The target is a bacterial DUF5655 domain-containing protein.

Target sequence: MDQNTLFFFNQKPEAIPLYEAFERRLLAELEGVIIQPQKSQITLKNRRVFGAVSFLAARKAKDRPDPYITITLGLNRREGSPRIDQASEPYPGRWTHHLVIGSVEEIDGELMAWVREAFEFAAAKR

Starting binder, a nanobody numbered sequentially along its chain: QVQLVESGGGLAQAGGSLRLSCAASGRTSSIYAMAWFRQPPGKEREFVAAGRRSDDSTYYADSVKGRFTISRDNAKNTVYLQMNSLKPEDTAVYYCAASTVSVSDKARFFQYWGQGTQVTVSS

Here is the predicted structure of the unmutated complex.
Amino acid sequence: MDQNTLFFFNQKPEAIPLYEAFERRLLAELEGVIIQPQKSQITLKNRRVFGAVSFLAARKAKDRPDPYITITLGLNRREGSPRIDQASEPYPGRWTHHLVIGSVEEIDGELMAWVREAFEFAAAKR
Amino acid sequence: QVQLVESGGGLAQAGGSLRLSCAASGRTSSIYAMAWFRQPPGKEREFVAAGRRSDDSTYYADSVKGRFTISRDNAKNTVYLQMNSLKPEDTAVYYCAASTVSVSDKARFFQYWGQGTQVTVSS
Repeated sequence: MDQNTLFFFNQKPEAIPLYEAFERRLLAELEGVIIQPQKSQITLKNRRVFGAVSFLAARKAKDRPDPYITITLGLNRREGSPRIDQASEPYPGRWTHHLVIGSVEEIDGELMAWVREAFEFAAAKR
Repeated sequence: QVQLVESGGGLAQAGGSLRLSCAASGRTSSIYAMAWFRQPPGKEREFVAAGRRSDDSTYYADSVKGRFTISRDNAKNTVYLQMNSLKPEDTAVYYCAASTVSVSDKARFFQYWGQGTQVTVSS
């Protein structure tokens, strides 16, 4: 995990184990992922953005675990899983999904299948 | 800690109805999501329905959509499963589950479980 990623978690170091578990699977299972830490999110790309990691408050405060991260994924369909905390269609045929993750057990094969789908959707864009 | 007790199971005929209840006790304010799972004879436990506290959203397995309805009474800390148009393949032990963290259609995300109630649907 690089210095800019560590700095992103400077104010919330207790969330680092969640992010590390996610990053490890991301880099092990996908080829050519670019991780770009920014002020308010860690952007995930393969020349195009397919997702992000942030502290976006996708649930009311009382319903957010402590610690948590929010994983954001762009798909060409609306995923109906109960694990999706928020979904919106900012552009026709492009759905943004937010998932609040509070434990490493939630970083599982189902999540990584959605991550791969987002990765492939972004890679197929012209 | 949280304790869950199911009730309302029994014998029904195909086309009939049953209503299951799950009463929660203990630290019920910590519950974020409640769900119903079922285990048919000789099969793995499978998801039936779930609800979450934050926005009253409900989720259903495809096999029960339109026939089953999950609901809750927050004053009684109770969740219900209304089962209509019952079929023999609905025969299973039905389990109530609760999560303090998330909602999912996977059993491993639920920390608390009831002991189950048998539902048998005859043809």

Every structure discussed here is a computer prediction, and the statements about binding are computed from those predictions, not measured.

## Trial 1: R52H + V103W + D105M

This trial changed one CDR2 residue, R52, and two CDR3 residues, V103 and D105, in the starting design, which served as the first reference. If R52H + V103W + D105M was introduced, the predicted verdict for binding was a large impairment, so the reference stayed.

In the reference, R52 reached the strand residue D85 on the target through a salt bridge, and its side chain also hydrogen-bonded to the backbone of target I84 and D85. V103 rested against target P82, while D105 sat near target E110, a like charge. None of the three new side chains could be placed reliably. One inference is that histidine, shorter than arginine and usually uncharged, was a poor substitute at 52, but the trial cannot divide the blame.

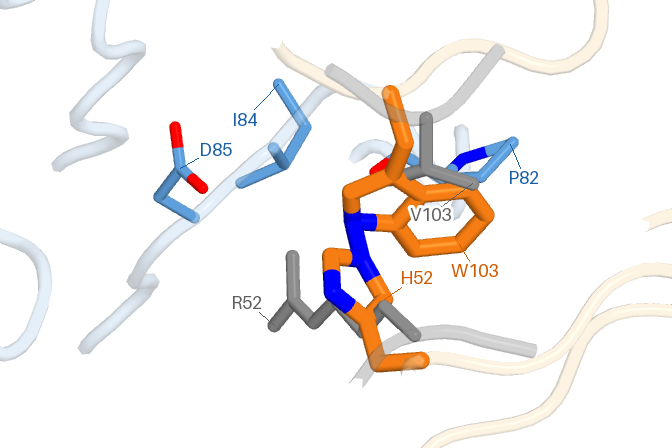
R52H and V103W, laid onto the earlier design's pose, near target P82, I84 and D85; old side chains gray, new ones orange, target residues blue. The close-ups each come from a single predicted structure, whose polar contacts are dashed; a bond that most other predictions lack is treated as absent in the text.

## Trial 2: R108D

The single edit R108D reversed the charge of a residue late in CDR3. Scoring it suggested poorer binding to the target, and the reference was kept.

R108 had formed a salt bridge with target D108, a loop residue that happens to share its number, and its side chain had hydrogen-bonded to the backbone of target E105. The aspartate had no dependable modelled position. The likely reason is charge: the edit put a negative side chain where the target already presents a negative one.

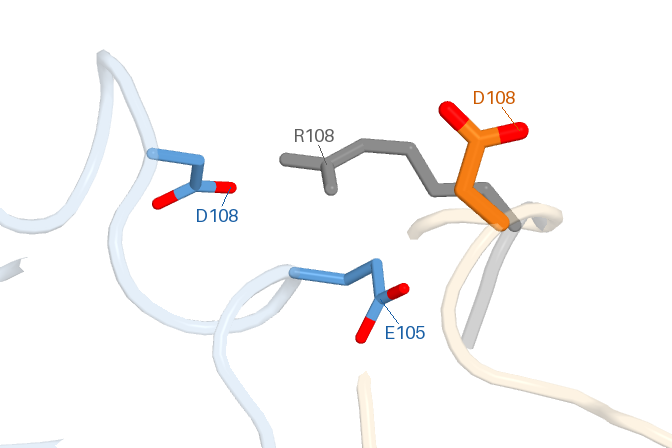
R108D beside target E105 and D108.

## Trial 3: V103A

V103A trimmed a CDR3 side chain from valine to alanine. In silico, the edit should raise affinity for the target, and by a large margin. A103 was carried forward in the new reference.

Both the old valine and the new alanine lay against target P82. Elsewhere, binder R52 exchanged its salt bridge with target D85 for a side-chain hydrogen bond to the backbone of target P82. A plausible reading is that the smaller residue suited a tight spot beside the proline, though the contacts alone do not prove it.

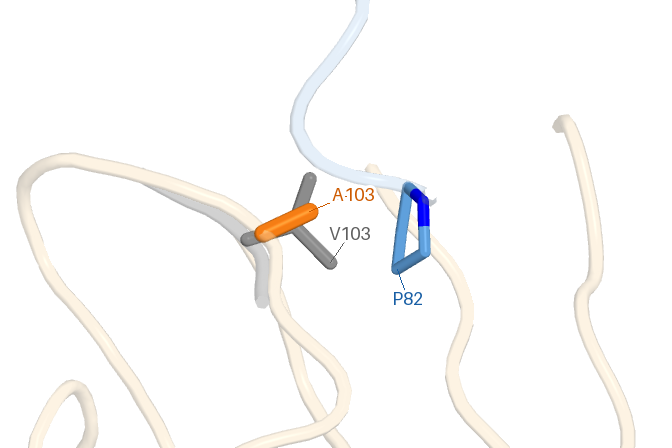
V103A next to target P82.

## Trial 4: S104F

S104F placed a large aromatic ring in CDR3, one position after the new alanine. Bearing this substitution, the binder was predicted to bind the target much less strongly, and the reference did not change.

S104 had made only slight contact with target P82 and R83. The phenylalanine could not be positioned with confidence, so no replacement contact can be claimed for it. Size is the probable problem: serine is small, and a bulky ring may not have fitted there.

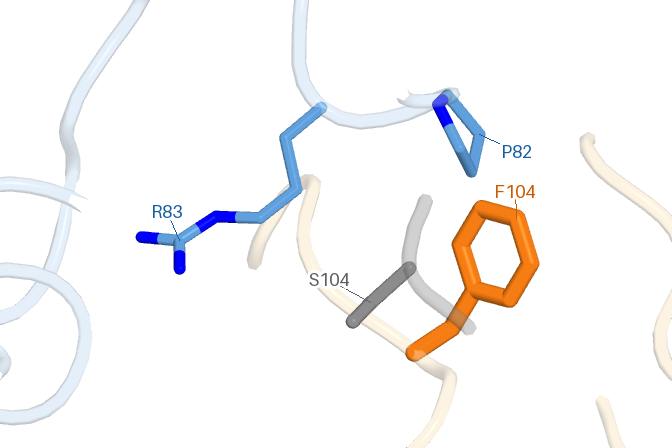
S104F near target P82 and R83.

## Trial 5: T100R + V101Y + F110Y

Three CDR3 residues changed together: T100R, V101Y and F110Y. The computed verdict was stabilizing for binding, a plain gain, and all three edits entered the reference.

Residues 100 and 110 had no lasting target contact before or after. At 101, the binder's backbone kept its hydrogen bond to target R59, while the new tyrosine side chain lay against target P65, G102 and S103. Nearby, binder R53 gained a side-chain hydrogen bond to the backbone of target K62, and binder S102 gained one to target E106. Tyrosine's larger surface may have helped, but the three edits were never separated.

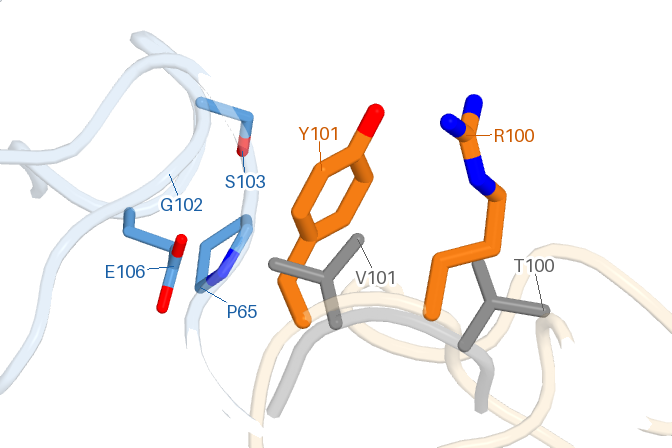
V101Y and T100R, with target P65, G102, S103 and E106.

## Trial 6: A103W

A103W put the largest natural side chain where alanine now stood. Modelled in complex with the target, the variant was seemingly a much weaker binder, and A103 was retained.

The tryptophan still touched target P82, but the backbone-to-backbone hydrogen bond between binder residue 103 and target R83 disappeared. Binder R52 also lost its side-chain hydrogen bonds to the backbone of target P82 and I84, and binder S54 no longer rested on target D63. It seems that the bulk at 103 disturbed neighbouring contacts; touching the proline was not enough.

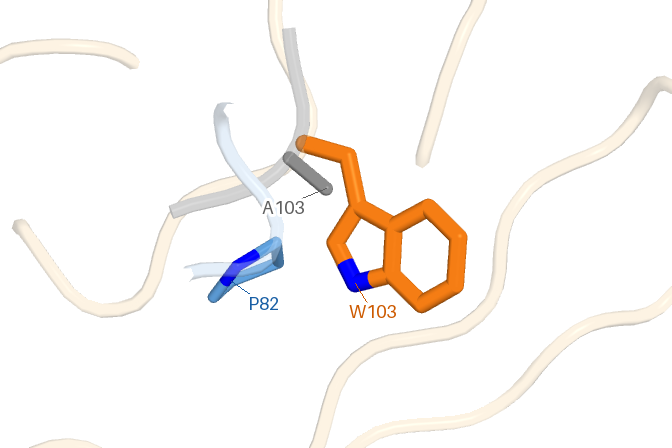
A103W against target P82.

## Trial 7: Y59P

Y59P replaced a CDR2 tyrosine with proline. If it was introduced, the predicted verdict for binding was a large impairment, and the tyrosine stayed.

Y59 had packed its ring on target P82. The new proline had no trustworthy placement in the model. The edit removed an aromatic side chain from a site where it had covered a target proline, which probably accounts for at least part of the loss.

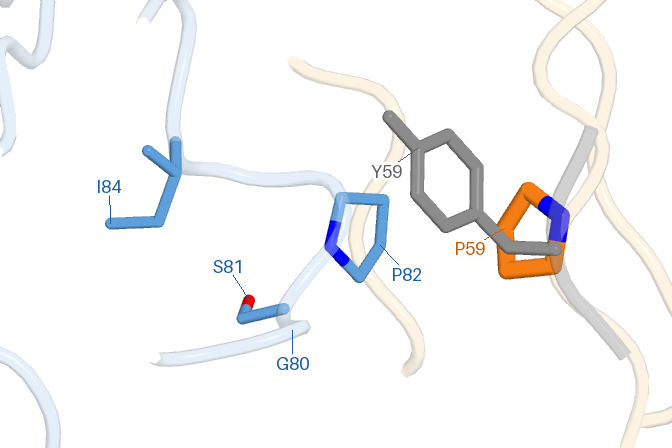
Y59P, with target G80, S81, P82 and I84.

## Trial 8: R100V + Y101S + A103Y

This trial altered three CDR3 positions: R100V, Y101S and A103Y. Scoring the set suggested much poorer binding to the target, leaving the reference as it was.

V100 made only a marginal contact with target P65. S101 kept the backbone hydrogen bond to target R59 and some contact with P65, but no longer reached target G102 or S103. Y103 still lay on target P82, yet its backbone hydrogen bond with target R83 was gone, as were the R52 side-chain bonds to the backbone of P82 and I84. A large residue at 103 may again have been costly, but the edits cannot be judged apart.

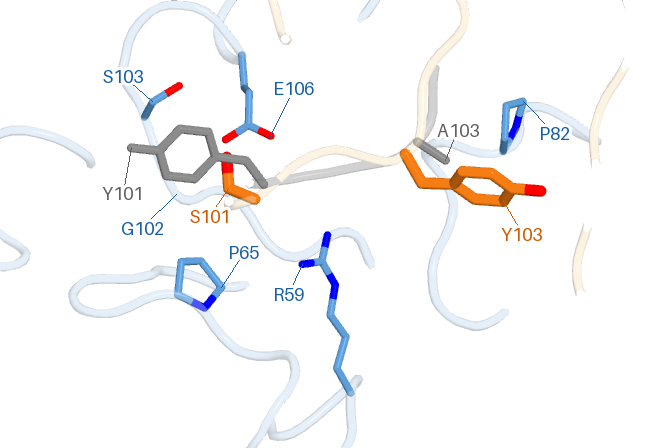
Y101S and A103Y among target R59, P65, P82, G102, S103 and E106.

## Trial 9: Y59W

Y59W exchanged one aromatic CDR2 residue for a larger one. In silico, the edit should raise affinity for the target, a plain improvement, and W59 joined the reference.

The tyrosine had packed on target P82. The tryptophan did the same and added a side-chain hydrogen bond to the backbone of target G80. The inference is that this site favored a broad aromatic surface that can also hydrogen-bond.

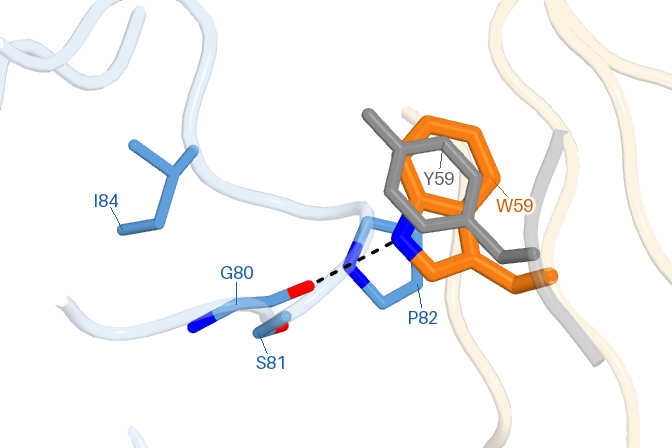
Y59W near target G80, S81, P82 and I84.

## Trial 10: R53D + A103Y + S104M

One CDR2 edit, R53D, was combined with two in CDR3, A103Y and S104M. Bearing all three, the binder was predicted to bind the target much less strongly, so none was adopted.

R53 had formed a salt bridge with target D63 and hydrogen-bonded through its side chain to the backbone of target K62, despite K62's like charge nearby. A103 had touched target P82, and S104 had rested on target R83. None of the replacements had a reliable pose. Reversing the charge opposite D63 is a likely contributor, but its share is unknown.

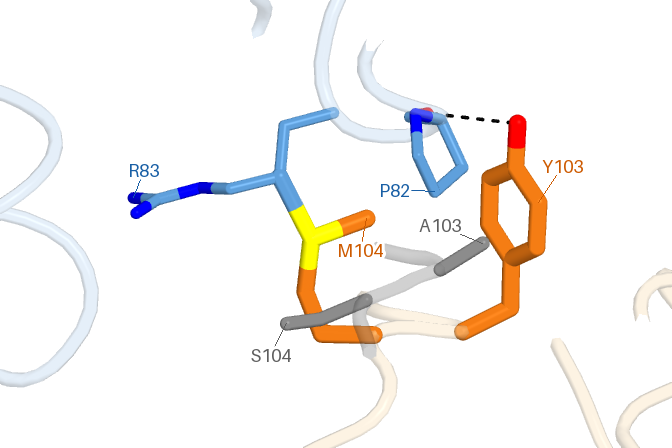
A103Y and S104M near target P82 and R83.

## Trial 11: A103V

A103V restored the original CDR3 valine, now in the improved background. The computed verdict was strongly destabilizing for binding, and alanine was kept.

Valine still packed on target P82. However, binder R52 lost its side-chain hydrogen bond to the backbone of target I84, and binder R53 lost both its bond to the backbone of target K62 and its salt bridge with target D63. Even a modest increase in size appeared to be poorly tolerated at 103.

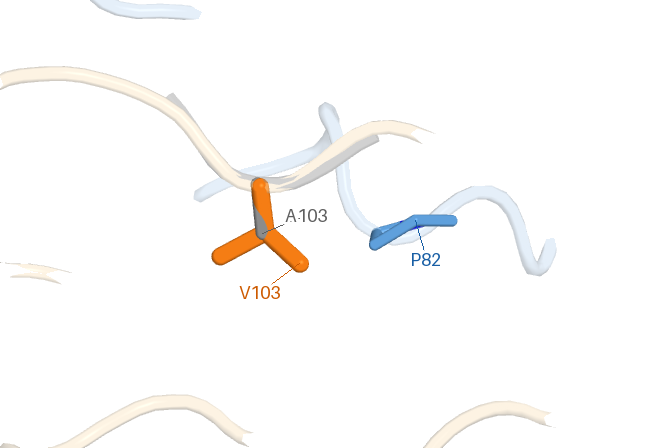
A103V beside target P82.

## Trial 12: R53V + Y101R + D105V

R53V in CDR2 was joined by Y101R and D105V in CDR3. Modelled in complex with the target, this variant was seemingly a much weaker binder, and the reference stood.

V53 had no lasting target contact, in place of R53's links to target K62 and D63. R101 kept only the backbone hydrogen bond to target R59, losing the packing on P65, G102 and S103. V105 moved onto target P82, away from E110's like charge, but binder K106 lost its salt bridge with E110. Valine cannot supply arginine's charge at 53, a probable part of this joint result.

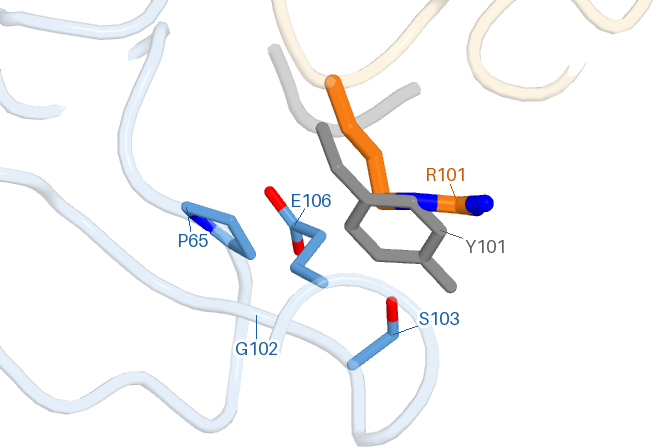
Y101R, with target P65, G102, S103 and E106.

## Trial 13: R108Q

R108Q replaced the charged CDR3 arginine with a neutral, polar residue. If it was introduced, the predicted verdict for binding was no real change, and the reference kept R108.

The arginine had formed a salt bridge with target D108 while sitting near the like charge of target R83. The glutamine gave up the salt bridge but hydrogen-bonded to D108. This suggests that a polar partner for D108 could serve about as well as a charged one.

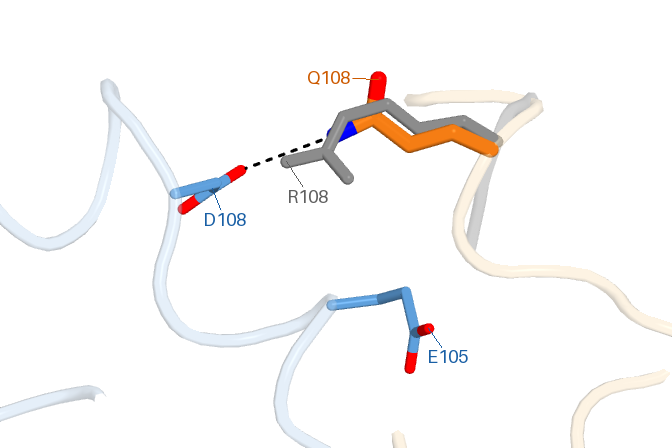
R108Q facing target E105 and D108.

## Trial 14: Y101R + R108S + F109Y

Three CDR3 edits were tested together: Y101R, R108S and F109Y. Scoring them suggested poorer binding to the target, and the reference was unchanged.

R101 actually gained contacts, including a salt bridge with target E106 and a hydrogen bond to target S103, though it lost P65. Y109 kept its packing on target R83 and E106 and added hydrogen bonds to R83 and D108. S108, by contrast, had no steady target contact. The short serine may have been unable to replace arginine's reach, but the gains elsewhere leave the overall result only partly explained.

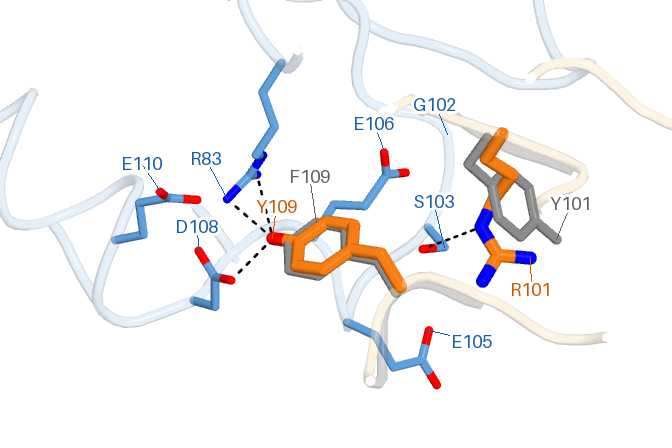
Y101R and F109Y around target R83, G102, S103, E105, E106, D108 and E110.

## Trial 15: R53Y + W59L + S102A

R53Y and W59L changed CDR2, while S102A changed CDR3. In silico, the set should lower affinity for the target by a large margin, and it was not carried forward.

The reference had R53 bonded to target K62 and D63, W59 packed on target P82 and bonded to the backbone of G80, and S102 hydrogen-bonded to target E106. No new side chain was placed with confidence. Leucine lacks both an aromatic ring and a polar group, a likely handicap at 59, though all three edits shared the outcome.

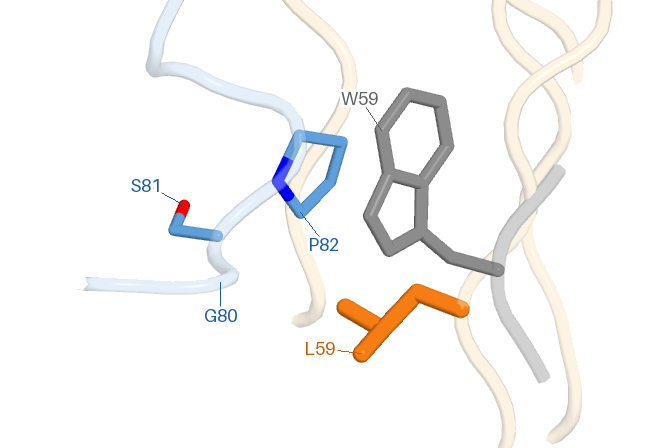
W59L near target G80, S81 and P82.

## Trial 16: A103L + D105Y + R108K

This CDR3 set combined A103L, D105Y and R108K. Bearing it, the binder was predicted to bind the target much less strongly, and the reference remained.

K108 kept both the packing and the salt bridge with target D108. L103 and Y105 each lay on target P82. Meanwhile, binder R52 lost its side-chain hydrogen bonds to the backbone of target P82 and I84, and R53 lost its bond to the backbone of K62. The larger side chain at 103 is a plausible contributor, but D105Y was not separated from it.

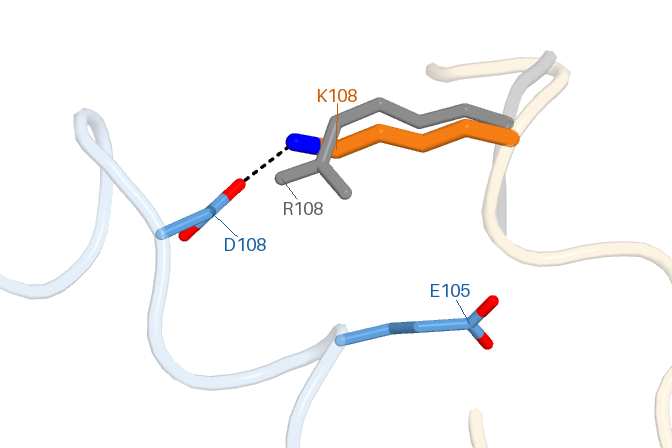
R108K beside target E105 and D108.

## Trial 17: R53K

R53K was a conservative CDR2 edit, one positive residue for another. The computed verdict was nevertheless strongly destabilizing for binding, and arginine was kept.

R53 had held target D63 by a salt bridge and the backbone of target K62 by a side-chain hydrogen bond. K53 had no lasting contact with either. Positive charge alone therefore seemed insufficient; arginine's larger, multiply hydrogen-bonding group probably mattered.

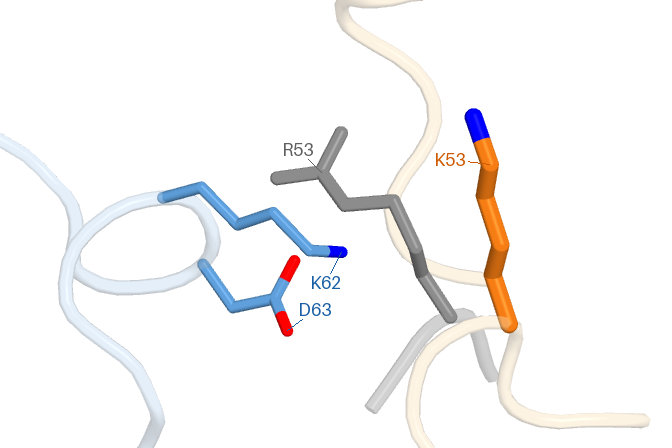
R53K near target K62 and D63.

## Trial 18: R52N + R53D + R108H

Two neighbouring CDR2 arginines and one in CDR3 changed together: R52N, R53D and R108H. Modelled in complex with the target, the variant was seemingly a much weaker binder, and the reference was retained.

N52 lost the side-chain bonds to the backbone of target P82 and I84. D53 formed a salt bridge with target K62 but now sat near the like charge of D63. H108 still packed on and hydrogen-bonded to target D108. The shorter asparagine probably could not make arginine's contacts at 52, although the trial does not isolate that loss.

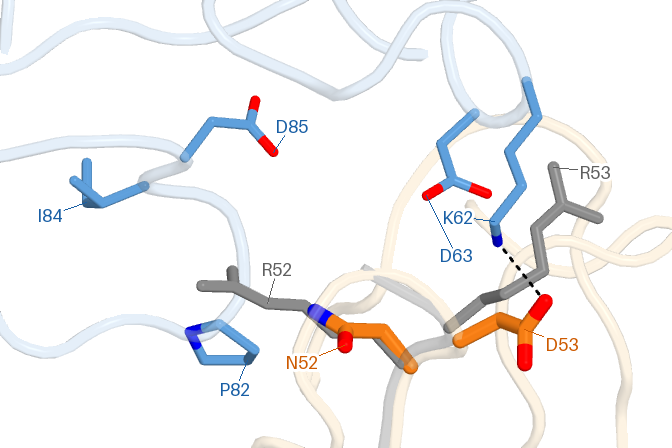
R53D and R52N, with target K62, D63, P82, I84 and D85.

## What this target wants from a binder

The best design overall was the reference from trial 9, carrying Y59W, T100R, V101Y, V103A and F110Y. It was predicted to bind far better than the starting design.

Final binder sequence: QVQLVESGGGLAQAGGSLRLSCAASGRTSSIYAMAWFRQPPGKEREFVAAGRRSDDSTWYADSVKGRFTISRDNAKNTVYLQMNSLKPEDTAVYYCAASRYSASDKARFYQYWGQGTQVTVSS

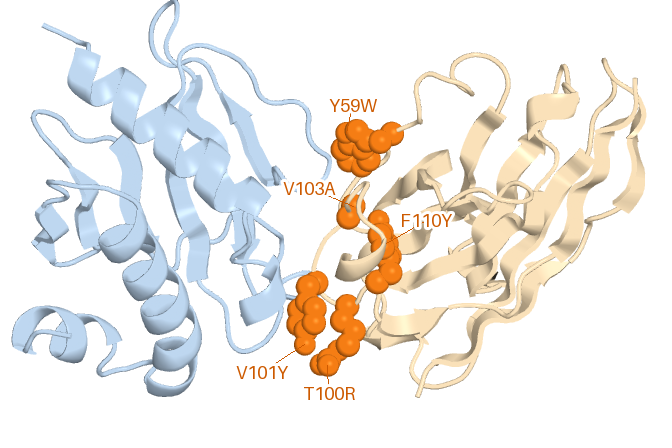
The whole final complex, target pale blue and binder pale orange, with the side chains that differ from the start shown as orange spheres.

The predictions favor a small residue at 103, against target P82. Alanine did best; valine and tryptophan each failed alone, and tyrosine and leucine appeared only in failing sets. Position 104 also seems to want a small side chain: phenylalanine failed alone, methionine in company.

At 59, the predictions favor a broad aromatic, tryptophan over tyrosine, covering P82. Proline is best avoided, and leucine is doubtful.

At 53, they favor arginine specifically, to engage D63 and the backbone of K62; even lysine fell well short. Arginine also looks valuable at 52, though its replacements were never tested alone.

At 108, facing target D108, arginine and glutamine were predicted to be about equal, while aspartate should be avoided. Lysine, serine and histidine remain unresolved because they came with other edits.

Tyrosine at 101 offers a good surface for P65, G102 and S103, but its benefit was never separated from T100R and F110Y. S102 and K106 provide polar links to E106 and E110, and F109 packs nearby; none of these three was tested alone. D105 sits near E110's like charge, yet every set that replaced it did worse, so that position remains an open question.